The ribosomal protein uL10 from bacteria, part of the base of the ribosomal stalk, gives a binder two chemistries to satisfy at once. The site explored here has an oily side, built from valines, leucine and phenylalanine, and a basic side, where lysines and an arginine carry positive charge. Between them run stretches of exposed backbone with hydrogen-bonding groups to offer. A small binder has to cover grease with grease, meet charge with charge, and leave few polar groups stranded. Everything said here about structure and binding is computed; none of it has been measured in a laboratory.

The target chain reads: MKKEQKVESIRDIKEMLDSSEAIYFTDFTGLTVEEVNELRSEFYKSGLKYKVLKNTLTVRALKETDKYSSHFEKLDEMLNGPTGVVFAKENPVAPAKILKKFFDKIERPKLKIAIVENEAYDSKQLNTLASLPTKEEVIASILGSLDSPVSGIVGSINAVMRDLSSVIEEAAKKRAA

The binder, a 74-residue miniprotein, starts as: GKITLPYDFSFLETLKDGDIIEITYFFEGKKRTVTGVFQWDKEDDWWELKLKDNKTLDFTELFSDAYIFLLEKR

Predicted complex (target, then binder):
Amino acid sequence: MKKEQKVESIRDIKEMLDSSEAIYFTDFTGLTVEEVNELRSEFYKSGLKYKVLKNTLTVRALKETDKYSSHFEKLDEMLNGPTGVVFAKENPVAPAKILKKFFDKIERPKLKIAIVENEAYDSKQLNTLASLPTKEEVIASILGSLDSPVSGIVGSINAVMRDLSSVIEEAAKKRAA
Amino acid sequence: GKITLPYDFSFLETLKDGDIIEITYFFEGKKRTVTGVFQWDKEDDWWELKLKDNKTLDFTELFSDAYIFLLEKR
């Protein structure tokens, strides 16, 4: 790979790291060609980006990224061998659900490490991550629990606003006193 | 000998310099078949395929973005 191509690749990796709420590092060895094609299709359908990246370039990009600096030593240790990386911009647990789905069927790919909202998770914690609700599921659960259409939603919003106003008012009294 | 298998990516660990690899894939609207000679890139610890015209395929774009129909060691 030419030096200019490496610099561009590192920049691209850094941009994906900076824009992600979660990153998942996987070992894709043992997947058949057909299984890889299916896995990437599942990620694409969920709005996730899956990239096979050289570990040396990924480590270089991590060094230039403050966002993951507290986990760098662990990430550097785990980045050995064939690595595929899932970047989740808005849906931090969706990759875990897809990875668990595949792992339950064919025991592949194996999770090396995931960083989700600044917390590191290893392969033993995949089931826990996959059990968490997505943002869509949380929103659907809130909407599904309302017995009335609009008035129920408005009531919930008003309750939250009322609680916030009360806390602000109590703080103001304490300062004035 | 020649091995004709439905390859999985664990075969990457079996490759030796000089092995001949054939790949058939779909990328950016085109179906392609390429054949090349495997070489290990010691600088990046990574798989490379040396193609005709001294071009190099390092598998990263292929495994990231292509739809692969066939991956075979000859």

In the starting model, the binder's F9 and F63 cover the target's F28, its W46 lies over V52, L53 and K54, and its acids E43, D44, D58 and D65 pair with target lysines. This design is the first current lead.

I'm curious, and would appreciate your insight, about whether D8N, in the binder's first helix, leaves the target bound more firmly than the current lead does. No, it is predicted to bind less firmly, so the lead stays. D8 packs against the target's G30 and T32; N8 packs against L31 and T32 instead. The mutation removes a negative charge but keeps a similar size and polarity. Elsewhere, binder D58 no longer packs on K54. These small shifts don't clearly explain the loss.

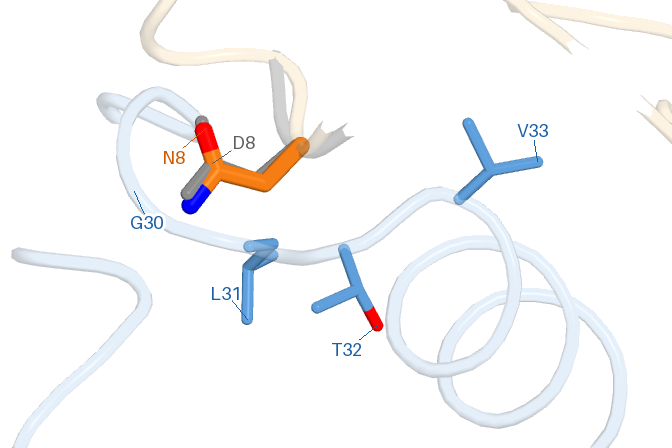
D8N beside the target's G30, L31, T32 and V33, with the old side chain in gray, the new one in orange and the target's residues in blue. The close-ups each come from a single predicted structure, whose polar contacts are dashed; the text goes by what most predictions agree on, which may be fewer bonds.

Is binding to the target predicted to be worse or better with D8K and S10N together, both in that same first helix? Worse, and the lead is kept. K8 makes only slight contact with G30 and L31, where D8 had packed on G30 and T32. N10 does gain a hydrogen bond to the backbone of G30, and D58 again stops packing on K54. Perhaps the long, charged lysine finds little to hold here, but the two mutations can't be judged separately.

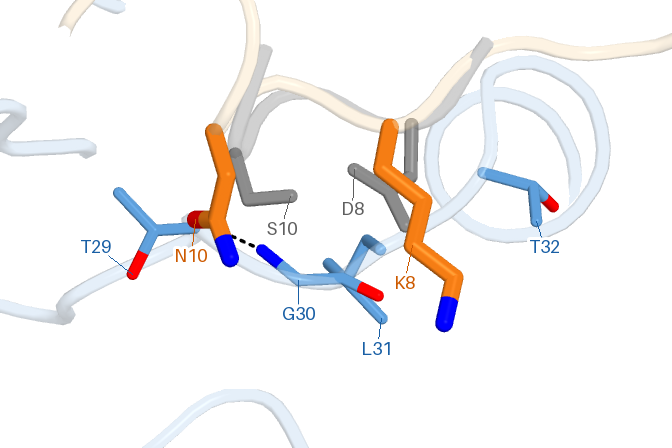
D8K and S10N beside the target's T29, G30, L31 and T32.

Is the S64Y variant, changed in the binder's second helix, predicted to be a poorer binder of the target than the current lead? Yes, a far poorer one, so the lead doesn't change. S64 is well used: its side chain hydrogen-bonds to the backbone of V52, its own backbone bonds to R40, and it packs on K51. With tyrosine, the model finds no placement it can trust, so there are no new contacts to read. A likely reason is size, since a bulky ring replaces a very small side chain in a close-fitting spot.

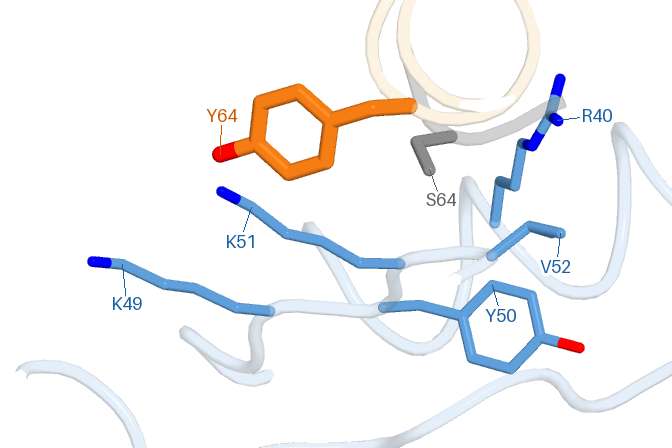
S64Y beside the target's R40, K49, Y50, K51 and V52.

Answer with up, down, or flat: how is W46L, on the binder's third strand, predicted to affect binding? Down, and the lead stands. W46 covers V52, L53 and K54; L46 reaches V52 and P82. Binder W40 also comes to pack on P82, but E43 and D44 both lose their salt bridges with K6, and D8 leaves G30. Leucine is smaller and has no aromatic ring, so it probably covers this mixed oily and basic patch less fully.

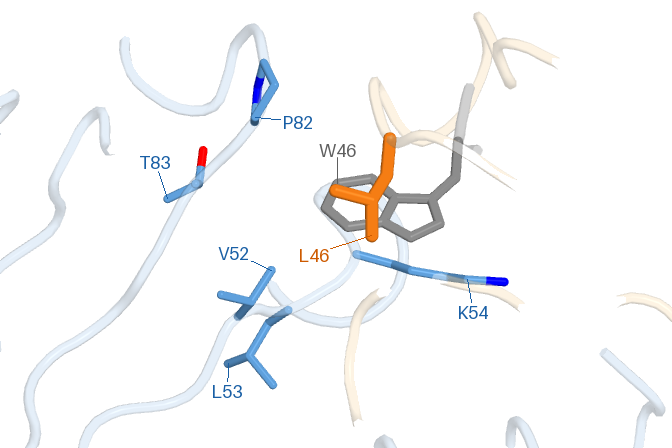
W46L beside the target's V52, L53, K54, P82 and T83.

Predict the direction in which Y7F plus W46E, one on the first helix and one on the third strand, shifts affinity for the target. Steeply downward, by the model's reckoning, and the lead holds. Y7 touches T32 and V33 only lightly, while W46 makes the broad contact with V52, L53 and K54. The variant has no dependable modelled pose. Glutamate could in principle attract K54, but it can't replace a tryptophan's oily surface, which may be what hurts. The pairing leaves Y7F's share unknown.

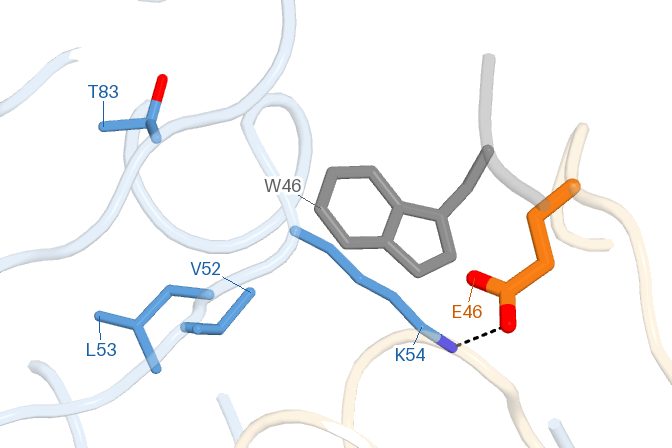
W46E beside the target's V52, L53, K54 and T83.

I'm curious, and would appreciate your insight, about whether F69Y, on the binder's fifth strand, leaves the target bound more firmly than the current lead does. No, just about as firmly, on prediction, and the lead is retained. Neither F69 nor Y69 makes a steady contact with the target. Adding a hydroxyl to a ring that faces away from the interface would be expected to matter little.

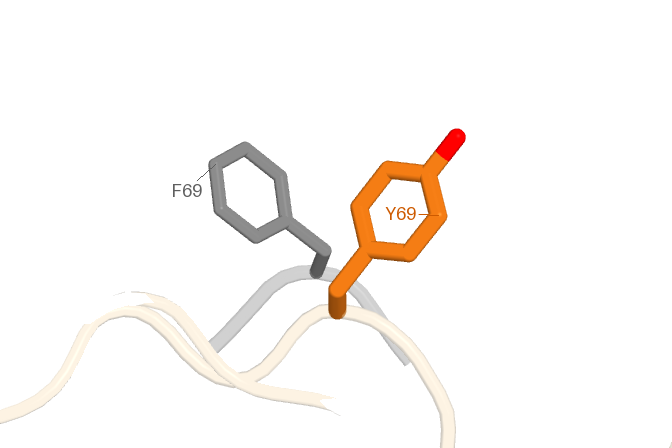
F69Y, with no target residue close enough to be drawn.

Is binding to the target predicted to be worse or better with D58I and I68H, the first in a loop and the second on the fifth strand? Far worse, and the lead remains. In the lead, D58 forms a salt bridge with K54, while I68 packs on V33 and its backbone hydrogen-bonds to N37. The variant yields no reliable pose. Each mutation puts the opposite character in place, oily beside a lysine and polar beside a valine, which plausibly harms both contacts, though the blame can't be divided.

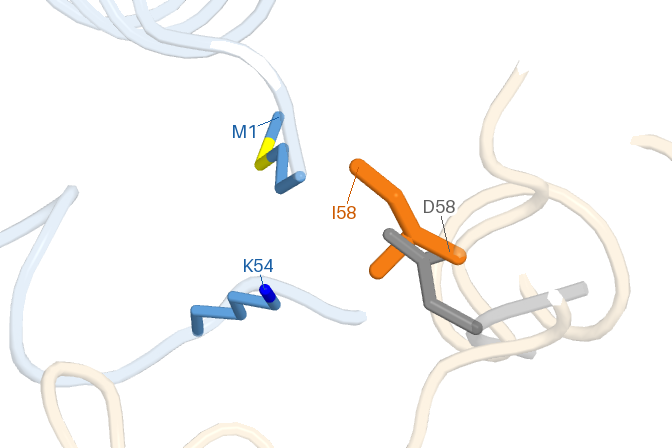
D58I beside the target's M1 and K54.

Is the variant with I3L and D8I, changed near the start of the chain and in the first helix, predicted to be a poorer binder of the target than the current lead? No, it is a better binder, and it becomes the current lead. The whole pose shifts. L3 now packs on V33 and pairs with it backbone to backbone, T4 packs on T32, and L5 reaches F28 and T29. I8 itself only grazes V33. The price is D44's salt bridge with K54 and T60's packing on V52. The added contact around V33 and F28 may outweigh that, but the two mutations share the credit.

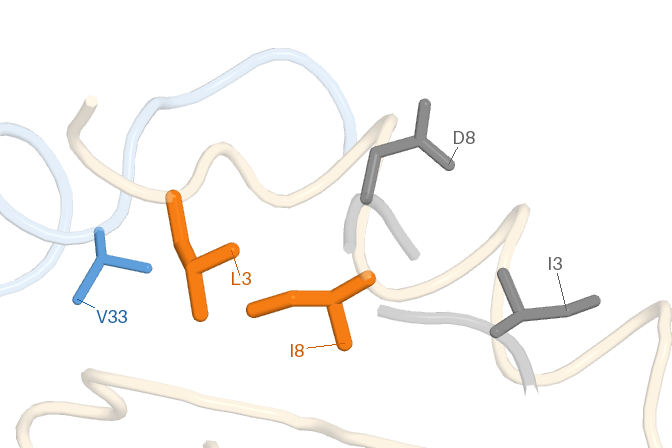
I3L and D8I beside the target's V33, with the old binder laid onto the new pose.

Answer with up, down, or flat: how are D44T, in a loop, and F63A, in the second helix, predicted to affect binding together? Down, by a wide margin, so the lead is unchanged. D44 bridges to K6, packs on K54 and hydrogen-bonds to T56, while F63 packs on F28 and V52. No trustworthy pose survives. Threonine lacks the negative charge and alanine lacks the ring, so either loss could contribute.

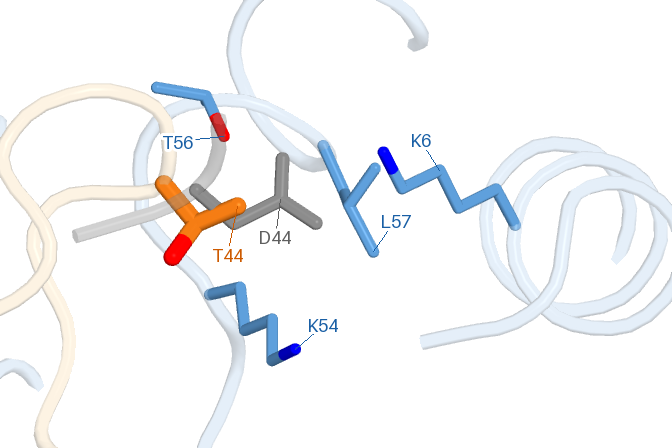
D44T beside the target's K6, K54, T56 and L57.

Predict the direction in which S64T, in the second helix, shifts affinity for the target. Neither direction; affinity is predicted to stay about the same, and the lead is kept. T64 preserves all of S64's contacts, including the side-chain hydrogen bond to the backbone of V52. Threonine adds just one methyl group and keeps the hydroxyl, which probably explains why it is tolerated where tyrosine isn't. Elsewhere, K2 gains packing on E34 while D65 loses its salt bridge with K51.

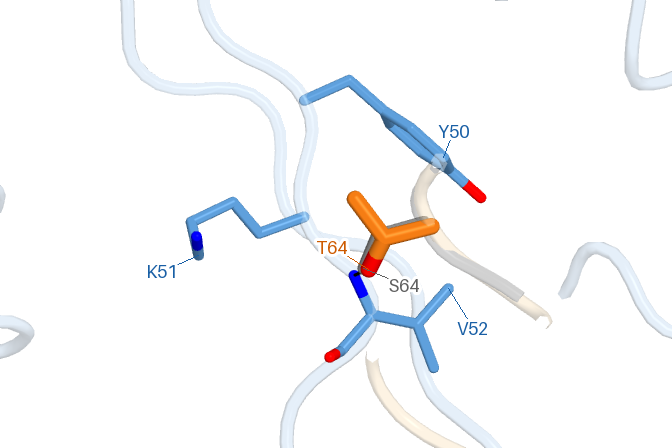
S64T beside the target's Y50, K51 and V52.

I'm curious, and would appreciate your insight, about whether F63V, in the second helix, leaves the target bound more firmly than the current lead does. No, it is predicted to bind far less firmly, and the lead stays put. F63 packs on F28 and V52, and its backbone hydrogen-bonds to R40. Valine is also oily, yet the model finds no confident placement for the variant. Bulk and the aromatic ring, rather than oiliness alone, seem to count. This mutation stands by itself, so position 63 is clearly sensitive in the predictions.

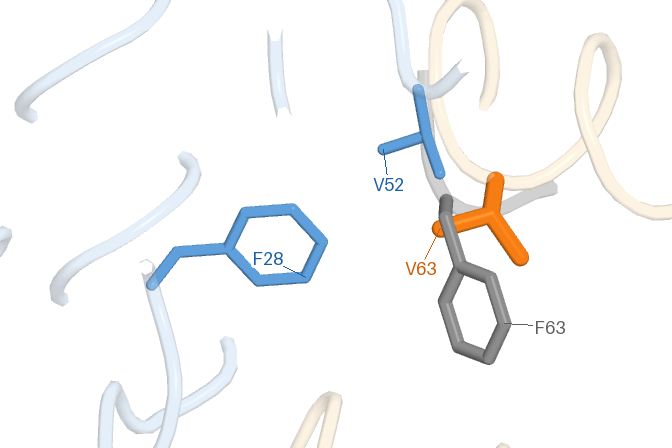
F63V beside the target's F28 and V52.

Is binding to the target predicted to be worse or better with F9T and D41E, one in the first helix and one on the second strand? Far worse, and the lead survives. F9 packs on F28, T29 and P82, whereas D41 only skims M1, K6 and K54. The model again loses a reliable pose. D41E keeps its negative charge, while F9T gives up a large oily ring, so F9T looks the likelier culprit, though the trial doesn't separate them.

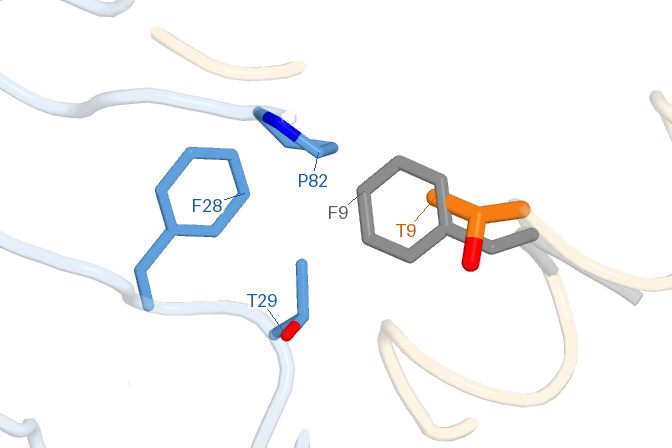
F9T beside the target's F28, T29 and P82.

Is the L5M variant, changed at the start of the first helix, predicted to be a poorer binder of the target than the current lead? No, it is a better binder, and it takes over as the current lead. M5 packs on F28, T29, L31 and V36 and pairs with the backbone of L31, exactly as L5 did. Methionine keeps the oily character on a more flexible chain, but the listed contacts don't explain the gain.

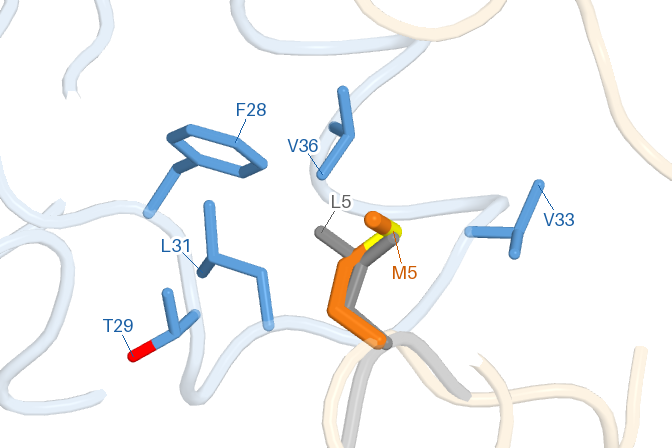
L5M beside the target's F28, T29, L31, V33 and V36.

Answer with up, down, or flat: how are K2H, near the start of the chain, and I20L, on the first strand, predicted to affect binding? Flat, so the lead carries on. K2 and I20 have no steady contact with the target; H2 comes only lightly near E34, and L20 still touches nothing. L3 stops packing on V33, a loss the prediction seems to absorb.

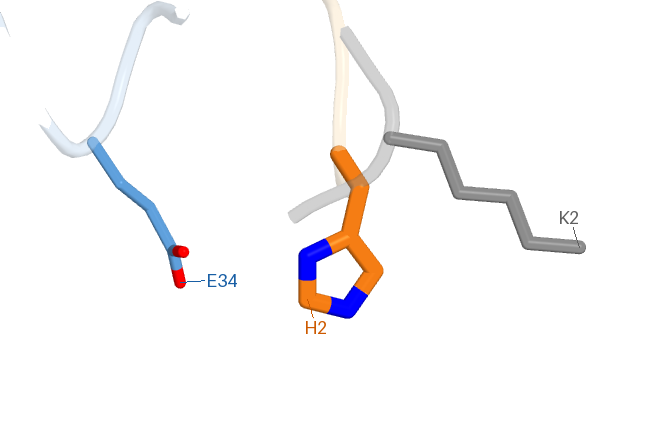
K2H beside the target's E34.

Predict the direction in which L3Y and Y67R, near the start of the chain and on the fifth strand, shift affinity for the target. Sharply downward, according to the model, and the lead stays. Y3 keeps its backbone pairing with V33 but loses the side-chain packing. R67 still packs on V33 but no longer on E34 or N37. D44 gains a salt bridge with K54, which evidently doesn't compensate. Swapping an aromatic ring for a charged chain may weaken the fit at 67, but the two changes come as a pair.

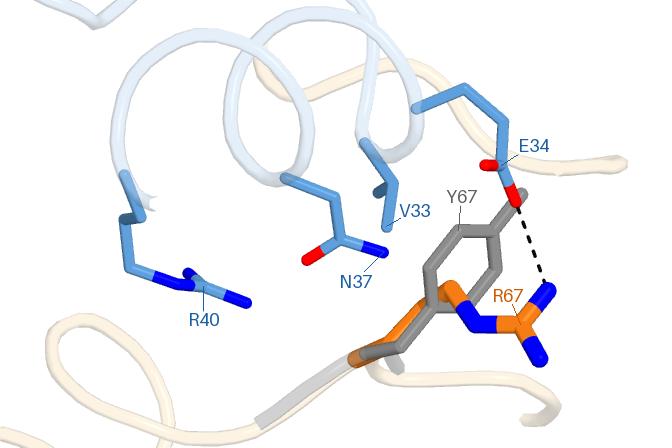
Y67R beside the target's V33, E34, N37 and R40.

The best design overall therefore carries I3L, L5M and D8I, and is predicted to bind far better than the start: GKLTMPYIFSFLETLKDGDIIEITYFFEGKKRTVTGVFQWDKEDDWWELKLKDNKTLDFTELFSDAYIFLLEKR

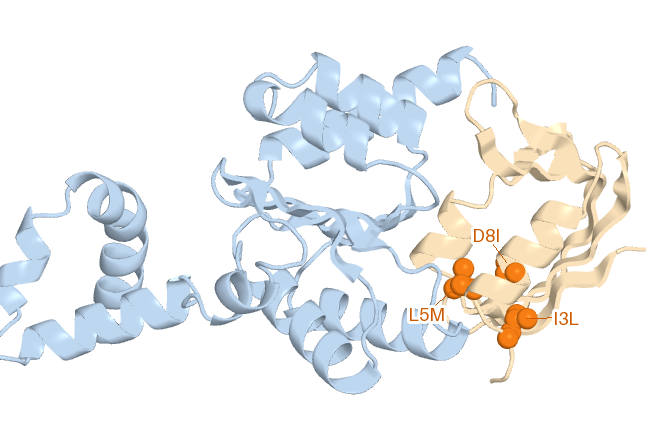
The whole final complex, with the target in pale blue, the binder in pale orange and the side chains that differ from the start as orange spheres.

So what does this target want from a binder? The predictions favor large aromatic side chains over its oily patches. F63 against V52 is the clearest case, since even valine fails there, and W46 over V52 and K54 does better than leucine. F9 by F28 and P82, and Y67 by V33 and N37, look similar, but their mutations were tried only in pairs.

Near the start of the chain, oily residues are favored: leucine at 3 and isoleucine at 8, credited jointly, and methionine over leucine at 5. At position 8, asparagine does worse than aspartate, and so does lysine when paired with S10N.

Position 64 wants a small side chain with a hydroxyl, serine or threonine, to reach the backbone of V52; a bulky tyrosine is best avoided. Facing K6 and K54, the acids E43, D44 and D58 are worth keeping, though replacing D44 or D58 was never tested alone. Positions that don't touch the target, such as 69, appear free to vary, at least for modest changes.